Shaping a small binder to a lipocalin

A phenylalanine sits in a loop of our target, a protein of the apolipoprotein D and lipocalin family, with a leucine, a tryptophan and another phenylalanine close by. Across the site from this greasy stretch lies a more polar loop of serines, a tyrosine and an aspartate.

The target's sequence is: MKWLIPVLFCCLLSSFKLPNATVEKVDLSQYAGTWYSLYSIPSSYDKGSRETTGKYTWNKSGYYDVVTSYKKPGSEEVHAISSKVYQVPGTNNAQMKAQFLWPFKIDYWVIELASDYSYVVVGHPEHKFLFIMSRKKSIDRKLYSDIVARCEARGYDVSKLTCQNHKE

The starting binder, 73 residues long with three helices, is: EELLSAEELAKRLENADQEEMKKIMREYFKAFEEKLKKAKKSGASFSPEIRKFYDDFMDLMYVLIAGGGVNPQ

Predicted starting complex, target first:
Amino acid sequence: MKWLIPVLFCCLLSSFKLPNATVEKVDLSQYAGTWYSLYSIPSSYDKGSRETTGKYTWNKSGYYDVVTSYKKPGSEEVHAISSKVYQVPGTNNAQMKAQFLWPFKIDYWVIELASDYSYVVVGHPEHKFLFIMSRKKSIDRKLYSDIVARCEARGYDVSKLTCQNHKE
Amino acid sequence: EELLSAEELAKRLENADQEEMKKIMREYFKAFEEKLKKAKKSGASFSPEIRKFYDDFMDLMYVLIAGGGVNPQ
Repeated sequence: MKWLIPVLFCCLLSSFKLPNATVEKVDLSQYAGTWYSLYSIPSSYDKGSRETTGKYTWNKSGYYDVVTSYKKPGSEEVHAISSKVYQVPGTNNAQMKAQFLWPFKIDYWVIELASDYSYVVVGHPEHKFLFIMSRKKSIDRKLYSDIVARCEARGYDVSKLTCQNHKE
Repeated sequence: EELLSAEELAKRLENADQEEMKKIMREYFKAFEEKLKKAKKSGASFSPEIRKFYDDFMDLMYVLIAGGGVNPQ
């Protein structure tokens, strides 16, 4: 009598999950400079901002001065907004706070950062926003797909991601 | 007395420069603070409307920091 043991393939269709947590540290000198905003979960109040960049300059008083430049839909006029980005003590600079208008500060969590600082993903402890920024005006499609999968696993609603195209 | 909707606030911000944006946001938050004082004085808890206003105010602040533009369409 021969018994055929069925081959049981456990196709785990369970959700892939990652903690919504920051990277272990951020080197402030390497983080400084220009970031192109390539993909984000927009607010319903930011419909169609284009070519958004952030220039992070270290201030001797212990924070970044940030100039965010952008264009409006249908226009080539460049607009700019200045803000400050502070580091949260005890977080190895991986948690920051952004400020446009004193005294309001907005949580700014570095949740992914390339080892060569070529891209960064900025999120929020309550998943309120998500930004994928790069030193270049584009990132590889495979890289983007992998970033998106990890963001979804961290609890972000990636179906809301929108793209900004940056002209050369 | 009645708080403007986030949509009405967004329309006022749409073409403001950044100093006018700061003025508009600060003035609007001051009106919200007056509502909070009245609710706290009466012992009332935060209404869903007040909570929604704060959430919408912070969403607009996020746009100004990260996206730069308010385009409410």

All the structures and outcomes here are computed, not measured. The binder's second and third helices meet that phenylalanine, the target's Phe100, while its first helix, third helix and tail approach the polar loop around the target's Tyr45. Each round alters the binder and compares the result with the best design so far.

Is changing serine 5 to threonine expected to keep, gain or lose binding? It is predicted to keep it. Neither side chain makes lasting contact with the target from this loop near the binder's beginning, so the extra methyl group probably has little to act on. The starting design stays.

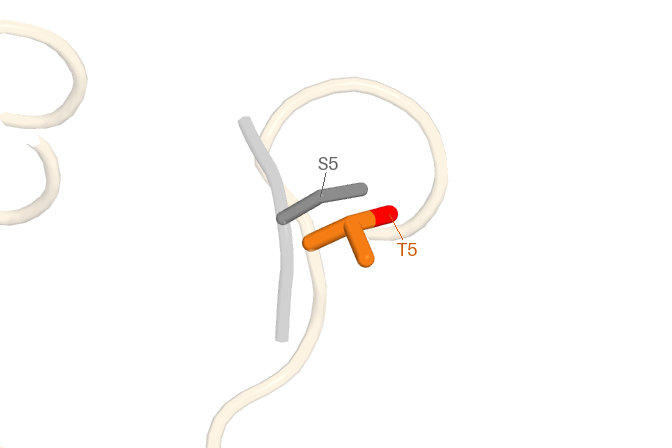
Serine 5 to threonine, with no target residue near enough to draw; in the close-ups, old side chains are gray, new ones orange and target residues blue. The close-ups each come from a single predicted structure, whose polar contacts are dashed; a bond that most other predictions lack is treated as absent in the text.

What is the effect of lysine 22 to glutamine with asparagine 71 to glutamine? Predicted binding suffers badly. Lys22, on the second helix, rested against the target's Phe100 and Leu101, while Asn71, in the tail, hydrogen-bonded to the target's Tyr45, Lys47 and Ser49. The variant cannot be placed reliably, and this round does not separate the two substitutions. Both are dropped.

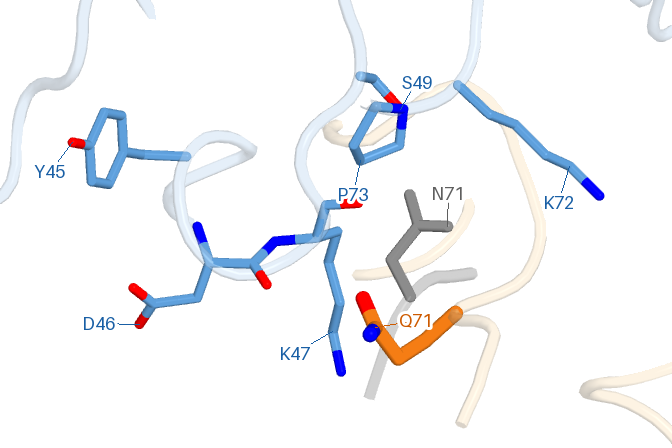
Asparagine 71 to glutamine, with the target's Tyr45, Lys47, Ser49 and their neighbors.

How would glutamine 18 to tyrosine change the interaction? It is predicted to weaken it sharply, leaving no dependable model of the complex. From the second helix, Gln18 lay against the target's Ile81 and Phe100 and hydrogen-bonded to the backbone of Ser82. A stiff ring may be unable to fit that space while preserving the bond. Glutamine stays.

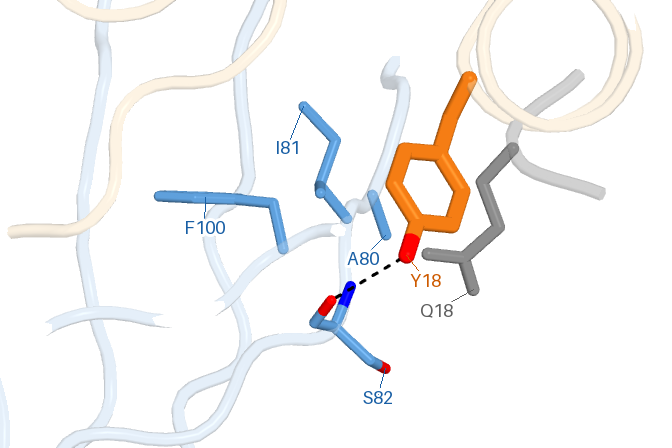
Glutamine 18 to tyrosine, near the target's Ile81, Ser82 and Phe100.

Does the binder keep, gain or lose binding with glycine 67 to serine and glycine 69 to glutamine? It is expected to lose a great deal, and its placement becomes uncertain. These glycines, where the third helix gives way to the tail, only grazed the target's Asp46, Ser49 and Tyr70, among others. Glycine permits unusual backbone turns, which might matter at one of these positions, but the contacts do not settle it. The pair is discarded.

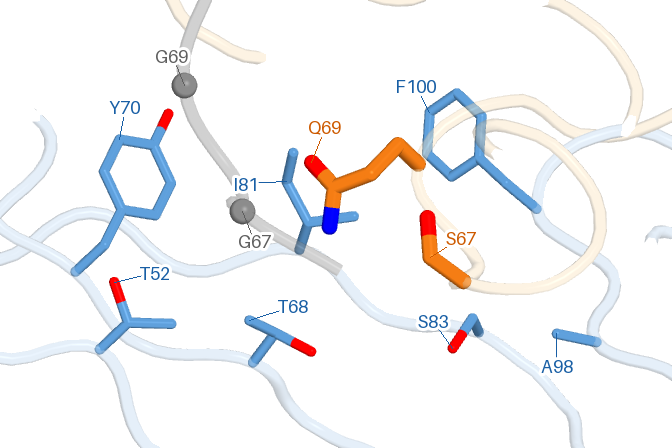
Glycine 67 to serine and glycine 69 to glutamine, laid onto the earlier pose, with target residues including Thr52, Tyr70 and Phe100.

What effect does asparagine 71 to serine have? Predicted binding is about unaltered. Serine retains the backbone hydrogen bond to the target's Tyr45 and lies against Lys47. It gives up the bond to the target's Ser49, but the binder's Gly69 forms one instead, which may compensate. With no clear gain, asparagine stays.

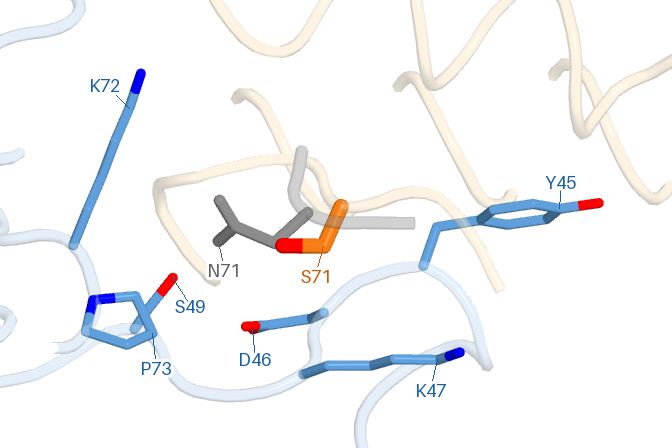
Asparagine 71 to serine, beside the target's Tyr45, Lys47 and Ser49.

How would alanine 6 to glutamine, lysine 22 to histidine and leucine 60 to tyrosine change things? They would greatly weaken predicted binding, and no trustworthy pose emerges. Ala6 and Leu60, on the first and third helices, both touched the target's Tyr45, so larger replacements could crowd it. Histidine also lacks the flexible stem that Lys22 laid against the target's Phe100 and Leu101. Any of the three could be responsible, and none is kept.

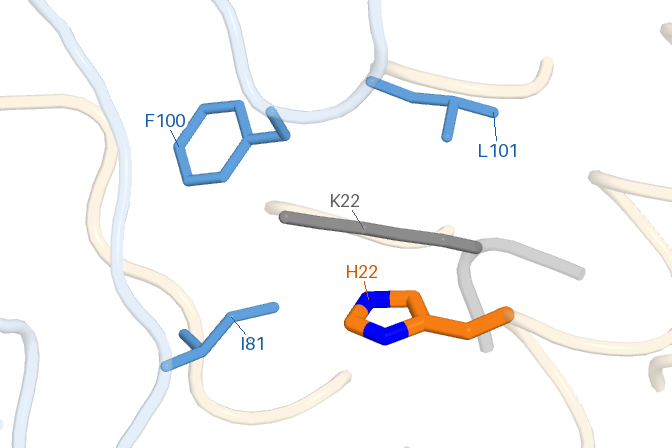
Lysine 22 to histidine, with the target's Ile81, Phe100 and Leu101.

Is binding kept, gained or lost with glutamine 18 to methionine and valine 63 to isoleucine? A large loss is predicted, with no clear docking position. Methionine cannot donate the hydrogen bond that Gln18 made to the target's Ser82 backbone. Isoleucine adds bulk on the third helix, where Val63 met the target's Ser43, Tyr45 and Asp46. Either might be the trouble, and both are set aside.

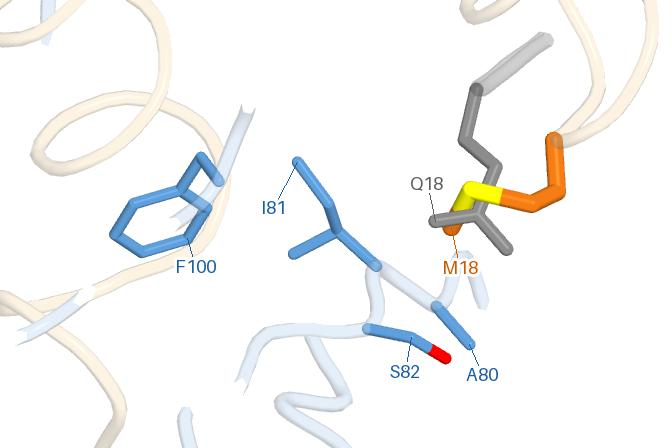
Glutamine 18 to methionine, near the target's Ile81, Ser82 and Phe100.

What comes of arginine 26 to serine with alanine 66 to glutamate? The predicted effect is strongly unfavorable, and the binder finds no convincing place on the target. Arg26 reached from the second helix across the target's Leu101 to the backbone of Trp102, a long way for serine. On the third helix, glutamate brings a charge to where Ala66 touched the target's oily Phe131. Both are plausible costs, and neither substitution is kept.

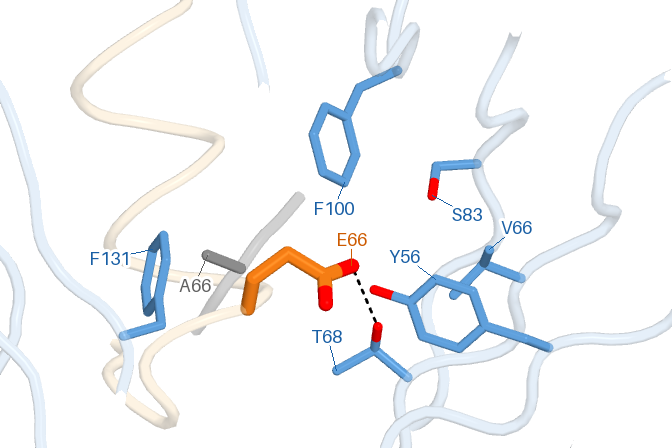
Alanine 66 to glutamate, with target residues including Tyr56, Phe100 and Phe131.

How would alanine 66 to methionine alter the interaction? It likely wouldn't, according to the prediction. Methionine holds the contact with the target's Phe131 and extends to Tyr108. There seems to be room for a flexible, nonpolar side chain here, but filling it brings no clear reward, so alanine remains.

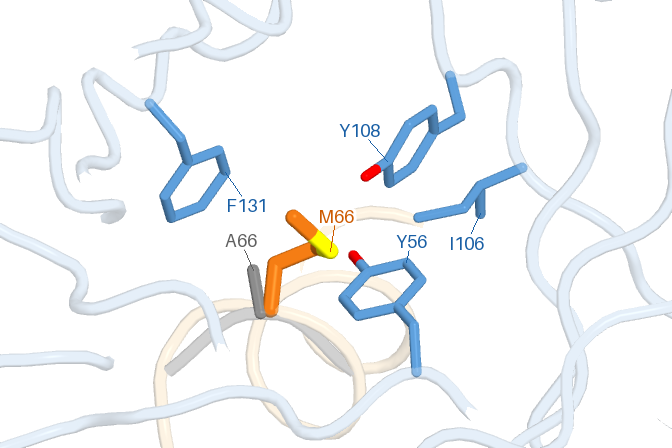
Alanine 66 to methionine, with the target's Tyr56, Ile106, Tyr108 and Phe131.

Do alanine 6 to glycine, aspartate 59 to glutamate and leucine 64 to phenylalanine keep, gain or lose binding? They are predicted to gain it. On the third helix, Asp59 only brushed the target's Ser43 and Tyr45, whereas the longer glutamate hydrogen-bonds to Ser44 and lies against Tyr45. Phe64 sets a ring against the target's Phe100, though it loses leucine's contact with Ile81, and Gly6 largely withdraws from the target's Tyr45. The added reach and aromatic contact may both help, but credit belongs to the trio, which becomes the best design so far.

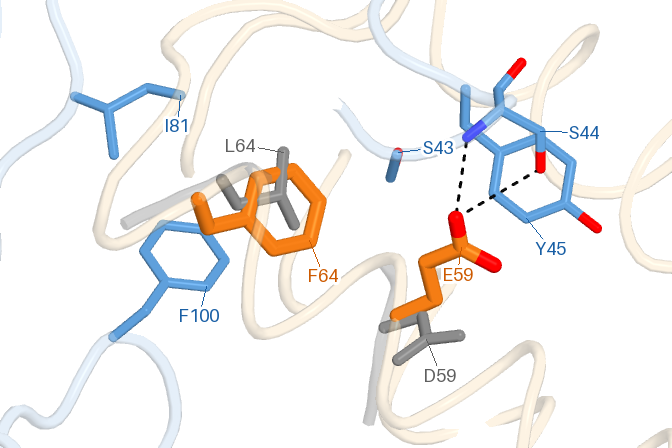
Aspartate 59 to glutamate and leucine 64 to phenylalanine, with the target's Ser43, Ser44, Tyr45, Ile81 and Phe100.

What is the effect of lysine 22 to glutamine on its own? Predicted binding falls steeply, and the complex can no longer be modelled with confidence. Lysine's long hydrocarbon stem may suit the target's Phe100 and Leu101 better than a shorter amide, and its charge may matter too. This substitution could also account for the loss in the second round, though that was on the starting design. Lysine stays.

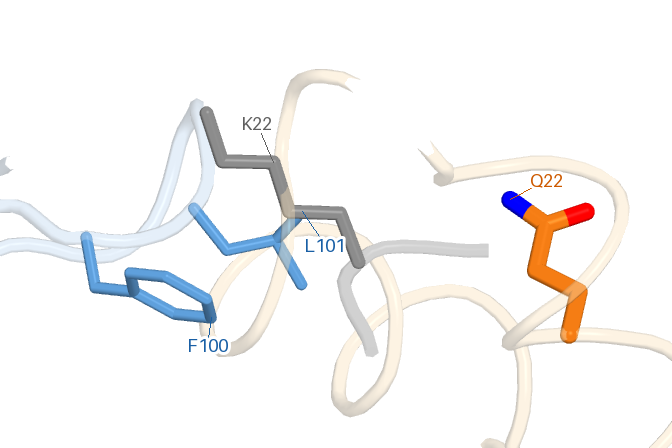
Lysine 22 to glutamine, laid onto the earlier pose beside the target's Phe100 and Leu101.

How would alanine 10 to valine and phenylalanine 29 to leucine change the interaction? They are predicted to weaken it. Val10, on the first helix, still meets the target's Tyr45, and Leu29, on the second, still meets the target's Phe104, so the contacts offer little explanation. Valine's poorer fit in helices or the loss of a ring could contribute. The pair is dropped.

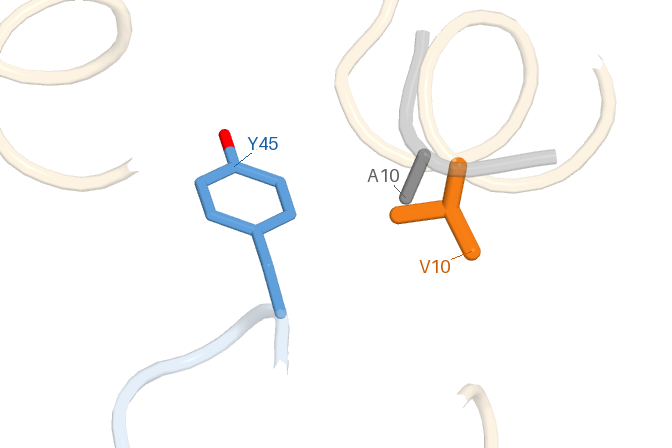
Alanine 10 to valine, next to the target's Tyr45.

Is tyrosine 62 to methionine likely to keep, gain or lose binding? It is expected to lose much of it. From the third helix, Tyr62 lay against the target's Ile106, Lys128 and Phe129. Methionine trades Lys128 for Phe131 and keeps the others, a modest shift for so large a drop. Perhaps this surface needs a broad, rigid ring. Tyrosine stays.

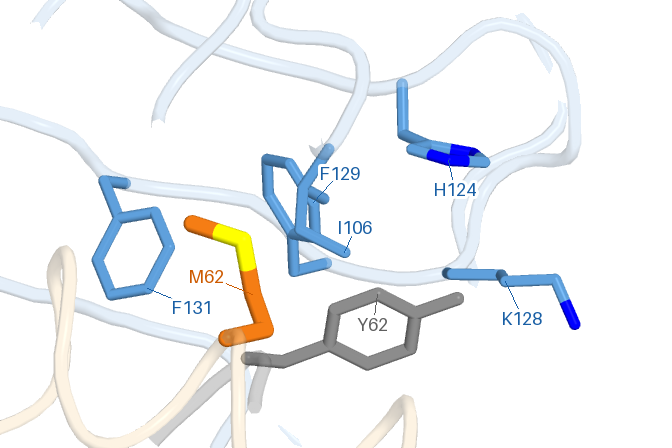
Tyrosine 62 to methionine, among the target's Ile106, His124, Lys128, Phe129 and Phe131.

What effect do glutamate 7 to valine and methionine 25 to serine have? Predicted binding suffers. Position 7, on the first helix, hardly reaches the target's Tyr45 either way. On the second helix, Ser25 meets the target's Leu101 more closely than methionine did and hydrogen-bonds to the Trp102 backbone. However, the binder's Ala10 leaves the target's Tyr45, and its Gln18 leaves Ile81. The binder seems to shift, perhaps costing more than the new bond repays, and neither change is kept.

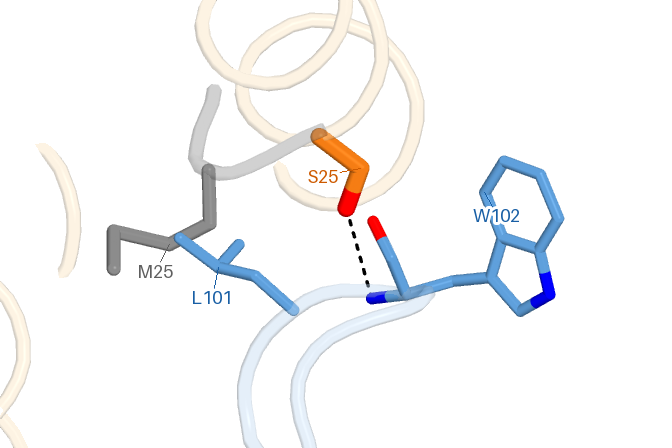
Methionine 25 to serine, with the old binder laid onto the new pose near the target's Leu101 and Trp102.

How would leucine 60 to isoleucine, phenylalanine 64 to lysine and alanine 66 to serine change the interaction? They would weaken it, by prediction. These third-helix positions still touch the target's Tyr45, Phe100 and Phe131 respectively, but the latter two now bring polar groups to aromatic surfaces. The binder's Asn71 also loses its hold on the target's Lys47. The blame cannot be divided, and all three are discarded.

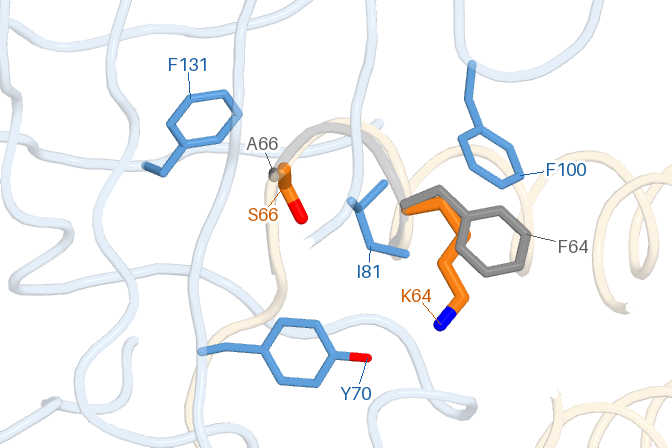
Alanine 66 to serine and phenylalanine 64 to lysine, with the target's Tyr70, Ile81, Phe100 and Phe131.

Does glycine 67 to arginine keep, gain or lose binding? It is predicted to gain. Glycine only skimmed the target, whereas arginine forms a salt bridge with the target's Asp46, hydrogen-bonds to Ser40 and the Asp46 backbone, and lies along Pro42. Its own backbone bonds to the target's Thr52. A long, positive side chain appears well matched to this polar loop, so the earlier loss with serine here and glutamine at 69 cannot simply mean that position 67 needs glycine. This is now the best design so far.

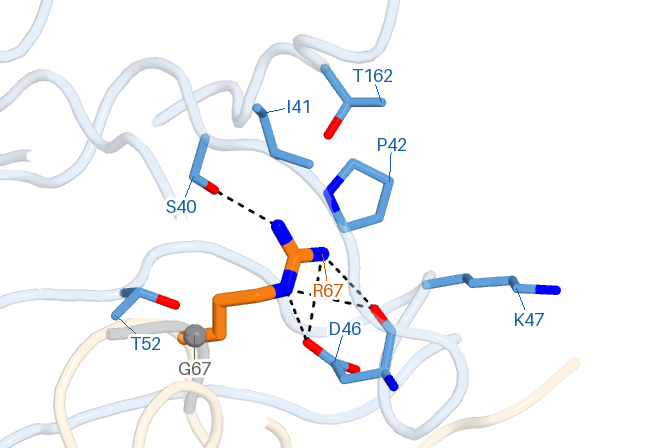
Glycine 67 to arginine, with target residues including Ser40, Pro42, Asp46 and Thr52.

What is the effect of methionine 21 to isoleucine with isoleucine 65 to alanine? Predicted binding improves. On the second helix, Ile21 keeps methionine's contact with the target's Phe100 but lets go of Ile81. On the third, Ala65 still touches the target's Ala98 and Gln99, exchanges Ile106 for Phe100, and switches its backbone hydrogen bond from Thr68 to Ser83. The binder's Met61 also picks up the target's Leu101 and Phe104. A smaller residue at 65 may let the helix settle better, though neither substitution is tested alone. Both are carried forward.

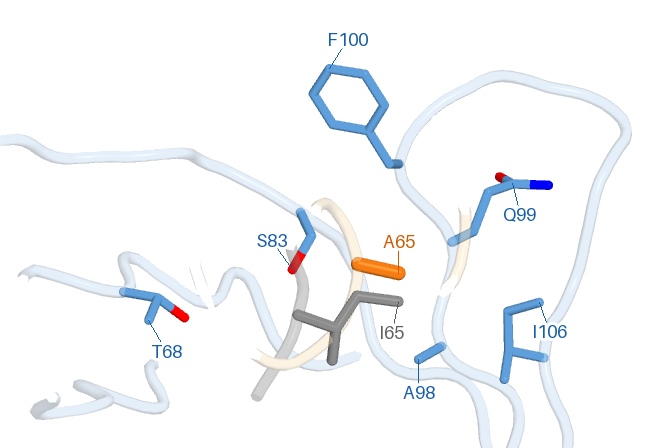
Isoleucine 65 to alanine, with the target's Thr68, Ser83, Ala98, Gln99, Phe100 and Ile106.

How would arginine 26 to glutamate change the interaction? It is predicted to weaken it severely, leaving the pose unresolved. Arg26 lay across the target's Leu101 and hydrogen-bonded to the Trp102 backbone. Glutamate is shorter and cannot donate such a bond, and the serine tried earlier in a pair also lacks arginine's reach. Arginine stays.

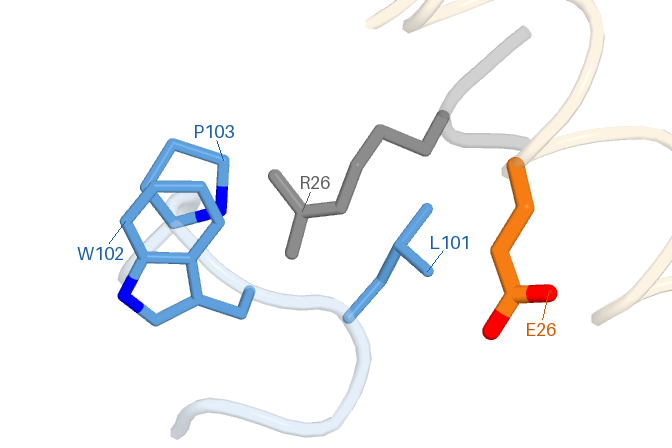
Arginine 26 to glutamate, near the target's Leu101, Trp102 and Pro103.

The best design overall carries alanine 6 to glycine, methionine 21 to isoleucine, aspartate 59 to glutamate, leucine 64 to phenylalanine, isoleucine 65 to alanine and glycine 67 to arginine. Its interface is modelled with confidence, and its predicted binding is far better than the starting design's.

Its sequence is: EELLSGEELAKRLENADQEEIKKIMREYFKAFEEKLKKAKKSGASFSPEIRKFYDDFMELMYVFAARGGVNPQ

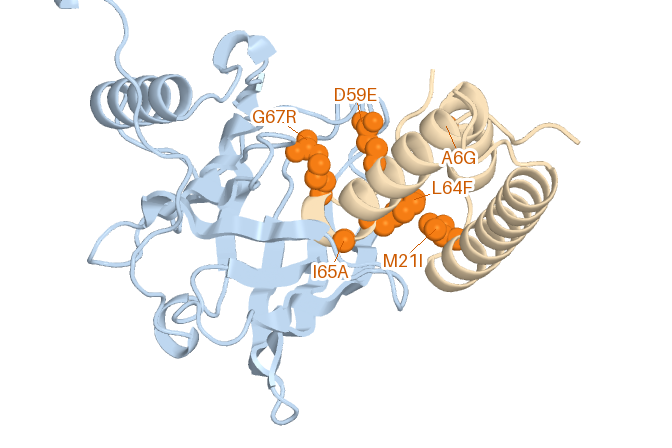
The final complex, with the target pale blue, the binder pale orange and the side chains that differ from the start as orange spheres.

So what does this target want? The predictions favor nonpolar cover for its Phe100, Leu101 and Phe104, supplied by the binder's Ile21, Phe29, Met61 and Phe64, with a small Ala65 alongside. Around that patch they favor the binder's Gln18, bonding to the target's Ser82 backbone, and the long, positive Lys22 and Arg26. They also favor a ring at binder position 62, against the target's Ile106 and Phe129.

At the target's polar loop, the predictions favor side chains with reach: the binder's Arg67, which pairs with the target's Asp46 and is the one gain traced to a single substitution, and its Glu59, which bonds to the target's Ser43 and Ser44 but arrived as part of a group. The binder tolerates threonine at 5, methionine at 66 and serine at 71 without clear benefit. The clearest things to avoid are tyrosine at 18, glutamine at 22, glutamate at 26 and methionine at 62, and the grouped changes suggest caution with polar residues at 64 and 66.